# Design review: an antibody Fv against YloU

The target is the alkaline shock family protein YloU, from Actinomycetes.

Target sequence: MSPTSPAEDHGVAQGSVLEGRVLEPVDVVAGAVLAVPGVAALHSGPLGGVATFLPGRRVAGVALREGGTSVHLVLETTADIRATAEAVHRAVEALGPAVAPQPVHVHVEDLAAPAPRP

Starting heavy chain (HC) and light chain (LC), each numbered sequentially: VH: QVQLQQSGPRLVRPSQTLSLTCAISGDSISLNDSYWSWIRQSPSRGLEWLGRTLYLYRWLNDYAVSVKSRITVNPDTSRNQFTLQLNSVTPEDTALYYCARSDLGLGRRGQGYFDYWGQGTLVTVSS VL: QSALTQPASVSGSPGQSITISCTGTSSDIGGYNIVNWYQQHPDKAPKVLLYEVSKRVSGVSSRFSGSKSGNTASLTISGLQAEDQADYHCSSFASNQPWVFGGGTKLTVL

Predicted starting complex, target first:
Amino acid sequence: MSPTSPAEDHGVAQGSVLEGRVLEPVDVVAGAVLAVPGVAALHSGPLGGVATFLPGRRVAGVALREGGTSVHLVLETTADIRATAEAVHRAVEALGPAVAPQPVHVHVEDLAAPAPRP
Amino acid sequence: QVQLQQSGPRLVRPSQTLSLTCAISGDSISLNDSYWSWIRQSPSRGLEWLGRTLYLYRWLNDYAVSVKSRITVNPDTSRNQFTLQLNSVTPEDTALYYCARSDLGLGRRGQGYFDYWGQGTLVTVSS
Amino acid sequence: QSALTQPASVSGSPGQSITISCTGTSSDIGGYNIVNWYQQHPDKAPKVLLYEVSKRVSGVSSRFSGSKSGNTASLTISGLQAEDQADYHCSSFASNQPWVFGGGTKLTVL
């Protein structure tokens, strides 16, 4: 059972805030993923367990390991699924192997309607 | 104003280690927002990116394939500088060496291009 | 021996347009939209003009424009001026390392 309300725990938004000493490789990966047009959010995986745990917080949908980087996405329903996944893959690769170890795997887990335009 | 000031010897003998230092003013090497790179220039090869360092909770390094076995880029937070060490040099390592800064591209400034450069150090590898 | 191929030299007269090409592979220019252009005057460090293929750095004249098609990126300088005489370098992200550069192009303004 998840311990809290994970739907409101969007660590990516908080992880992109620069505090001089708190930005970690996983935060850079999450930021790059969310900047790709067509990406609605990061996803915690089919069982809710895909995350990177940090002191006092977690970043959902990004796993960095010696054997590679995995990212799990929610795409907008209007996005070209294959093209957007490829764009995410290339954006994460472009961070360099020290930040995002290769190989890079992209998992599209769900779709969501785009936010209304102002 | 960000400035990068280079220092180091201009003549190195073959098989020795080339060492250069880049001192940073107007910015901090450990602020999590920039890559710090070494780039060299020669008439035969033009510009050539060699390697970089970045602080993200720990120091991370990337190196060019052509020099990966011989290169080390070392940060020094206490002096706000970083060094290039290139082992086992040959005359083909003769070049004008630059240090340079680039941004991570996380919505801060820049998109990963080299926005500030040192003044350059011409290093000759010769007996 | 550079990873990206540029012509060694290009020339043009004041007021004309010139284009400098930068050719790579599907593993760099063709695979990523991360191409930068640098201008370098004699005895000076390179200065960035364009990034992400076609975006101008703040303060760079609209006479400088960039594009790419397939594995080839292009820098176009319109309304050529004497001060444009310099070396021009392209760079790209590459799949096997963060950056590769072209060999450079010397632009002569006649």

All structures here are computed, and every effect on binding is a prediction rather than a measurement.

## HC CDR2 and LC CDR3

The first candidate combines HC N32->M, HC R58->F and LC F93->Y, and scores far below the starting design, which remains the working design. Originally, LC F93 rests against target E93 and A94, while HC N32 grazes target L18, V22 and L23, and HC R58 grazes target P25. The candidate has no reliable pose, and no single substitution can be blamed.

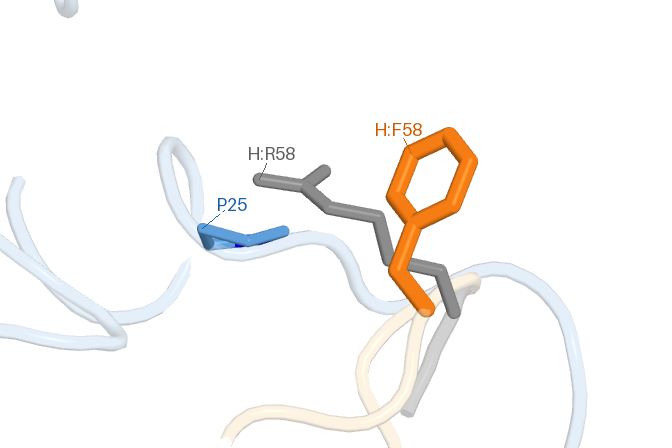
HC R58->F is overlaid on the earlier pose near target P25, with the old side chain gray, the new one orange and the target blue. The close-ups each come from a single predicted structure, whose polar contacts are dashed; the text goes by what most predictions agree on, which may be fewer bonds.

With HC L60->F, predicted affinity decreases sharply. The leucine sits against A98 and V99 in a target loop, whereas the phenylalanine version cannot be placed with confidence. A rigid ring may be too bulky for this patch.

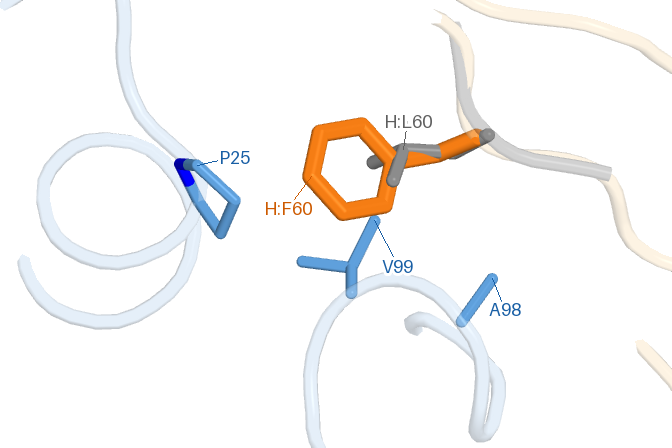
HC L60->F is shown with target P25, A98 and V99.

HC L60->I is computed to be strongly unfavorable, and leaves the pose uncertain. Isoleucine matches leucine in size but branches nearer the backbone. Taken with the phenylalanine result, this suggests that packing against target A98 and V99 depends on shape as well as hydrophobicity.

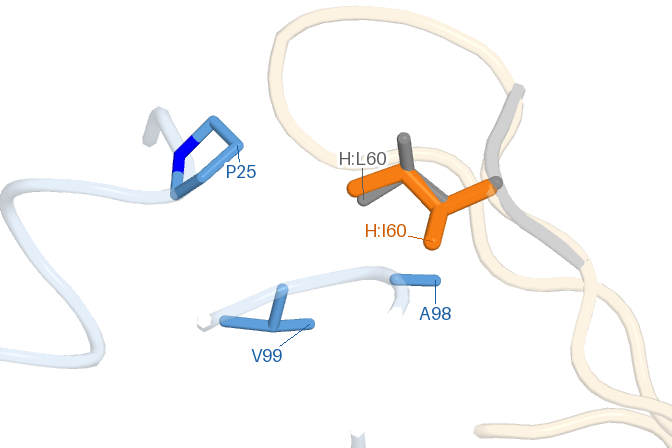
HC L60->I is overlaid on the earlier pose beside target P25, A98 and V99.

Together, HC D33->N, HC R52->K and HC L60->I are predicted to be very harmful. In the working design, HC D33 has no consistent partner, and HC R52 hydrogen bonds to the backbone of target L95. No dependable pose emerges. Since HC L60->I is very harmful alone, little can be learned about the other two.

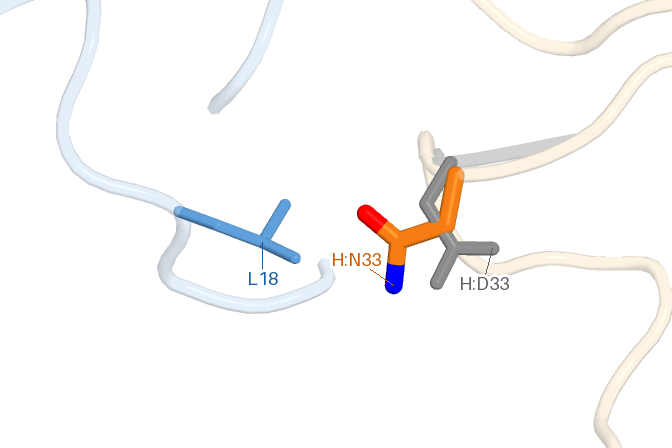
HC D33->N is overlaid on the earlier pose near target L18.

LC F93->A scores below the working design. Alanine removes the ring that lies against target E93 and A94. The new pose is unreliable, but a methyl group plausibly covers too little of that helix.

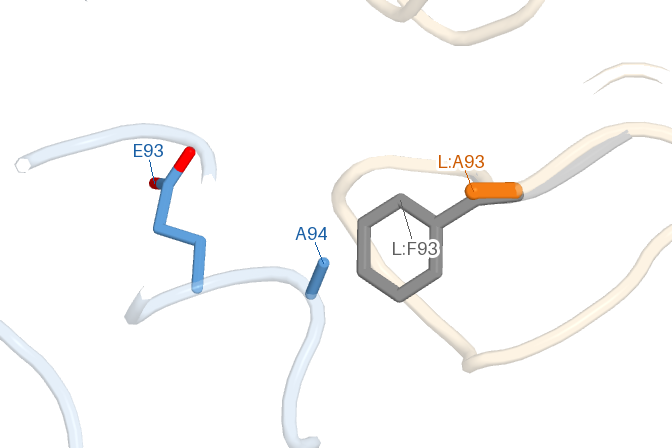
LC F93->A is overlaid on the earlier pose beside target E93 and A94.

For HC R52->I, HC L54->D and LC G31->P combined, predicted affinity decreases greatly. Beforehand, HC R52 bonds to target L95, HC L54 brushes target V99, and the LC G31 backbone hydrogen bonds to target R90. Isoleucine cannot replace arginine's bond, aspartate brings charge near a nonpolar residue, and proline constrains the backbone. Any of these might contribute, but there is no trustworthy pose to distinguish them.

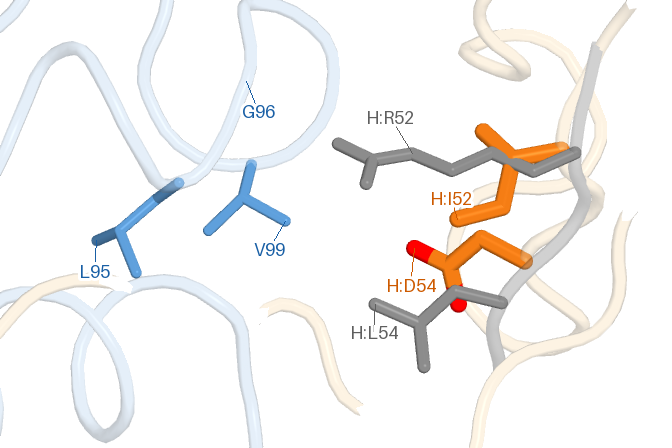
HC L54->D and HC R52->I are overlaid on the earlier pose with target L95, G96 and V99.

## HC CDR3 and the patch around target V28

HC L106->P is predicted to be very harmful. The leucine contacts V28 on a target helix, and the proline candidate has no well-defined placement. Proline may both shorten that nonpolar reach and distort the binder's loop.

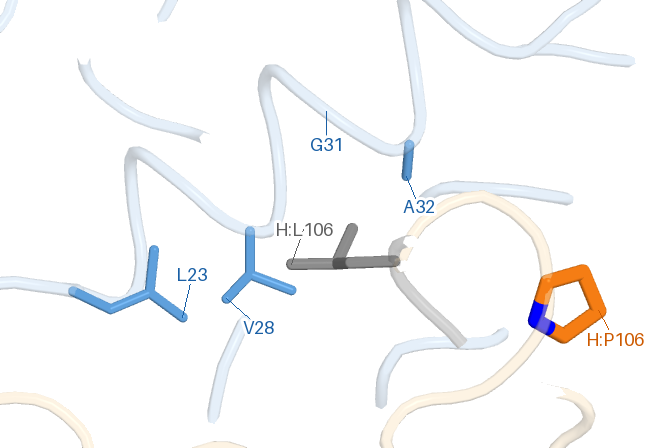
HC L106->P is overlaid on the earlier pose near target L23, V28, G31 and A32.

The candidate carrying HC S30->H, HC L56->Y and LC F93->R scores far below the working design. HC S30 has no regular contact at this stage, but HC L56 nestles among target L23, E24, P25, V28 and V99. Tyrosine could crowd that site, and arginine could be a poor replacement for the LC F93 ring. With the pose unresolved, the cause stays open.

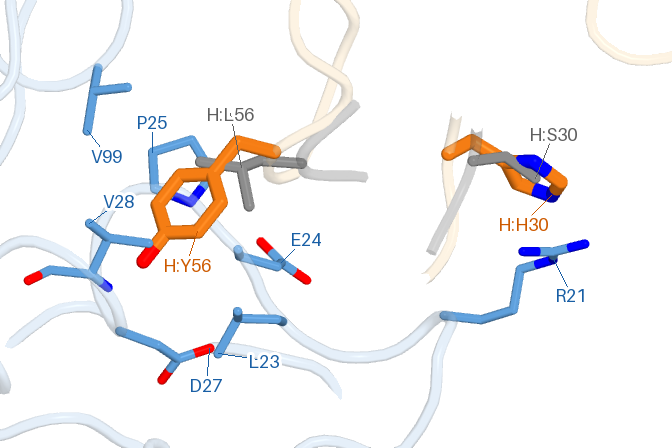
HC L56->Y and HC S30->H are overlaid on the earlier pose with target residues including L23, E24, P25, V28 and V99.

HC R108->N is predicted to be harmless, scoring about level with the working design, and is not kept. The pose shifts, but neither residue holds a lasting contact with the target, so this positive charge appears dispensable.

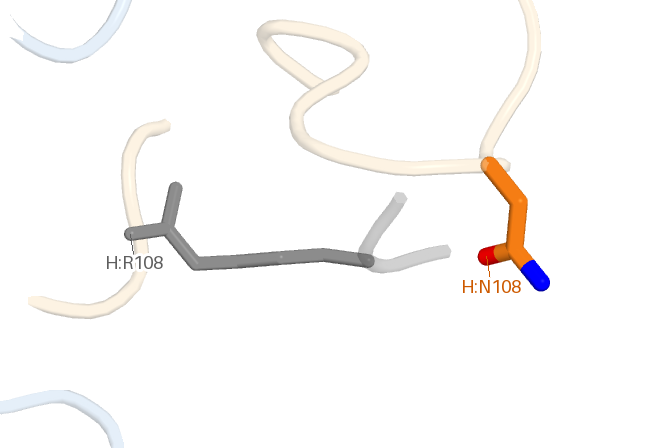
HC R108->N is shown with the old binder laid onto the new pose and no target residue close enough to draw.

With HC Y57->S, predicted affinity increases. Tyrosine only packs against target E24, whereas serine keeps that contact and adds a hydrogen bond as the pose shifts. The shorter side chain may put its hydroxyl in a better position to meet the glutamate. This candidate becomes the working design.

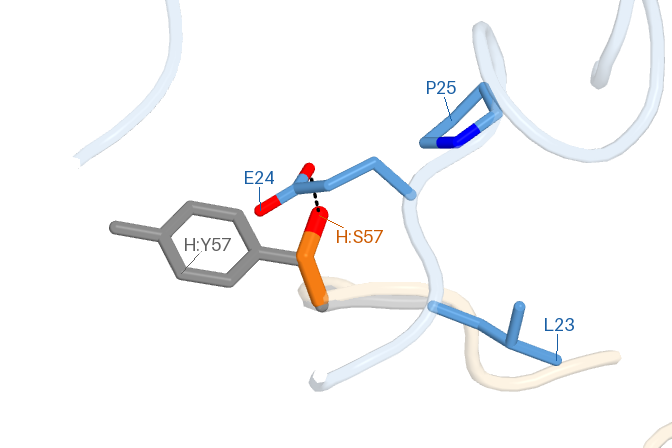
HC Y57->S is shown near target L23, E24 and P25, with the old binder laid onto the new pose.

## The light chain and the helix around target E93

The combination of HC D33->S, HC R58->I and LC F93->M is computed to be strongly unfavorable. HC D33 and HC R58 only skim target L23 and P25, respectively, while LC F93 packs against target E93 and A94. Losing the ring is a reasonable suspect given the alanine result, but the substitutions are not separated and the new pose is uncertain.

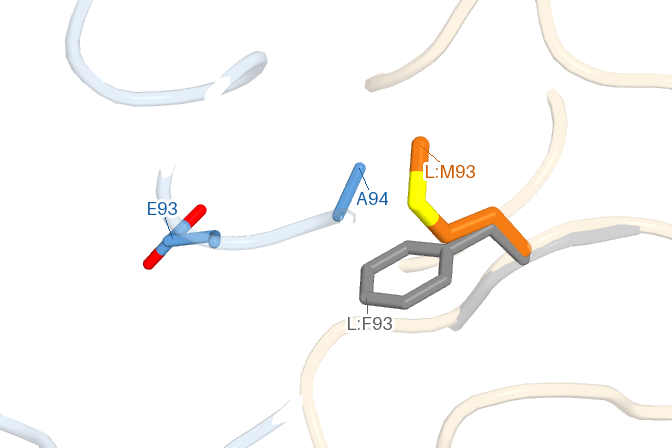
LC F93->M is overlaid on the earlier pose beside target E93 and A94.

LC Y32->F leaves predicted affinity about unchanged and is not carried forward. Removing the hydroxyl costs a hydrogen bond to target E93, but in a shifted pose the ring lies against both target R90 and E93. The bond seems to add little, or the new packing offsets its loss.

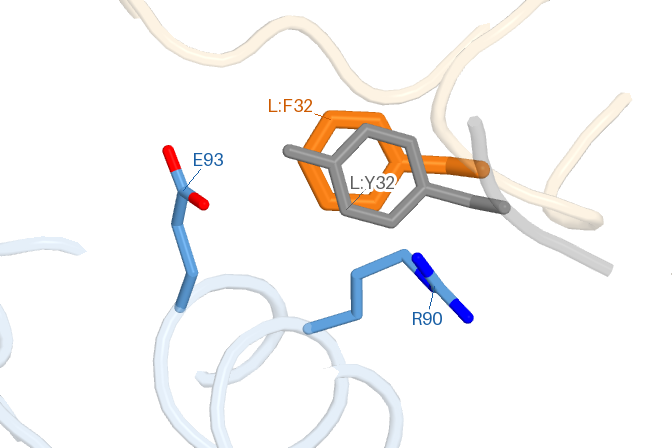
LC Y32->F is shown with target R90 and E93.

## The edges of HC CDR3 and CDR2

Introduced together, HC G107->F, HC R108->N and HC G112->N are predicted to be helpful, and all three enter the working design. None of the original residues contacts the target consistently. Now HC F107 packs against target G31, HC N112 grazes target A94, and HC N108 remains unengaged. Added aromatic packing is a plausible explanation, especially as HC R108->N alone is neutral in the earlier background, but neither glycine substitution is tested separately.

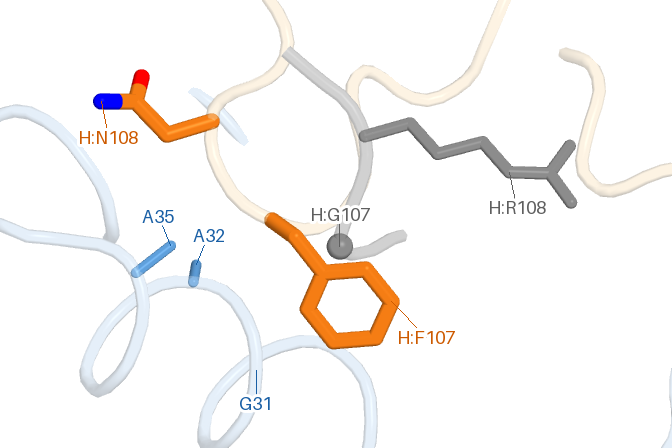
HC G107->F and HC R108->N are shown with target G31, A32 and A35.

HC L54->H scores below the working design. Both side chains only brush target V99, so the local contact does not explain the drop. Elsewhere, HC F107 gains packing against target L23, but HC S30 loses its packing on target A13 and its bond to the target Q14 backbone, and HC L31 loses its packing on target Q14. The more polar ring may indirectly loosen CDR1's hold on this N-terminal target loop.

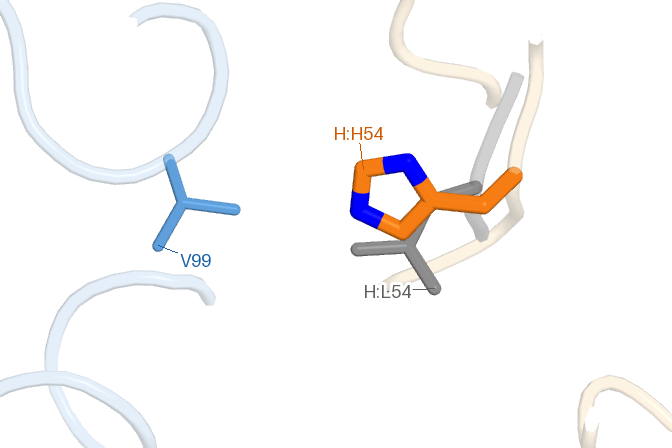
HC L54->H is shown beside target V99.

## Polar contacts from target H89 to L95

LC G31->R is computed to be favorable and joins the working design. By this stage the glycine makes only glancing contact with target R90. Arginine forms a salt bridge with target E93, hydrogen bonds to target H89, and engages target R90 through packing and a bond from its own backbone. Its length and positive charge appear well suited to reaching the glutamate, outweighing a lost contact between HC T77 and target A13.

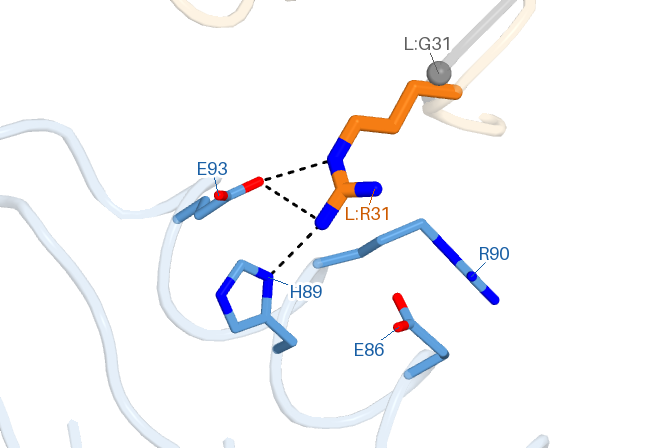
LC G31->R is shown with target E86, H89, R90 and E93.

With HC R52->I alone, predicted affinity decreases, and the working design stands. Arginine's hydrogen bond to the target L95 backbone disappears, and isoleucine finds no stable contact. HC D62 also loses its bond to the target A98 backbone, although LC F93 gains packing against target G96. The arginine probably both anchors this site and helps align its neighbors.

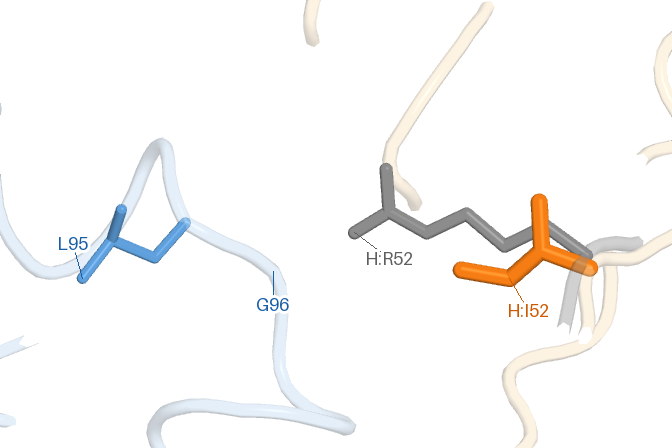
HC R52->I is shown with target L95 and G96.

## The interface as a whole

The best design carries HC Y57->S, HC G107->F, HC R108->N, HC G112->N and LC G31->R. It scores far above the start, and its interface is predicted with confidence.

Final sequences: VH: QVQLQQSGPRLVRPSQTLSLTCAISGDSISLNDSYWSWIRQSPSRGLEWLGRTLYLSRWLNDYAVSVKSRITVNPDTSRNQFTLQLNSVTPEDTALYYCARSDLGLFNRGQNYFDYWGQGTLVTVSS VL: QSALTQPASVSGSPGQSITISCTGTSSDIGRYNIVNWYQQHPDKAPKVLLYEVSKRVSGVSSRFSGSKSGNTASLTISGLQAEDQADYHCSSFASNQPWVFGGGTKLTVL

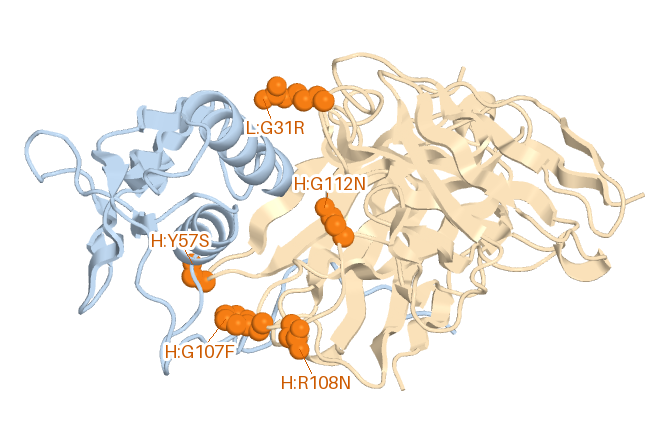
The whole final complex is shown with the target pale blue, the binder pale orange and side chains that differ from the start as orange spheres.

The predictions favor closely fitted nonpolar side chains: leucine at HC 60 against target A98 and V99, leucine at HC 106 against target L23 and V28, and phenylalanine at LC 93 against target E93 and A94. HC L56 and HC F107 add packing, though both positions are varied only in combinations. HC F107 ends up against target L18 rather than G31, so its partner is less certain.

Among polar contacts, the predictions favor arginine at HC 52 for the target L95 backbone, a small hydroxyl side chain at HC 57 for target E24, and arginine at LC 31 for target H89, R90 and E93. LC 32 accepts tyrosine or phenylalanine, and HC 108 needs no charge. The contacts of HC S30 and L31 with target A13 to S16 look worth preserving, on indirect evidence.

The predictions argue against changing the side chain's shape at HC 60, even conservatively, and against proline at HC 106, histidine at HC 54, removing the ring at LC 93, or giving up the hydrogen bond at HC 52.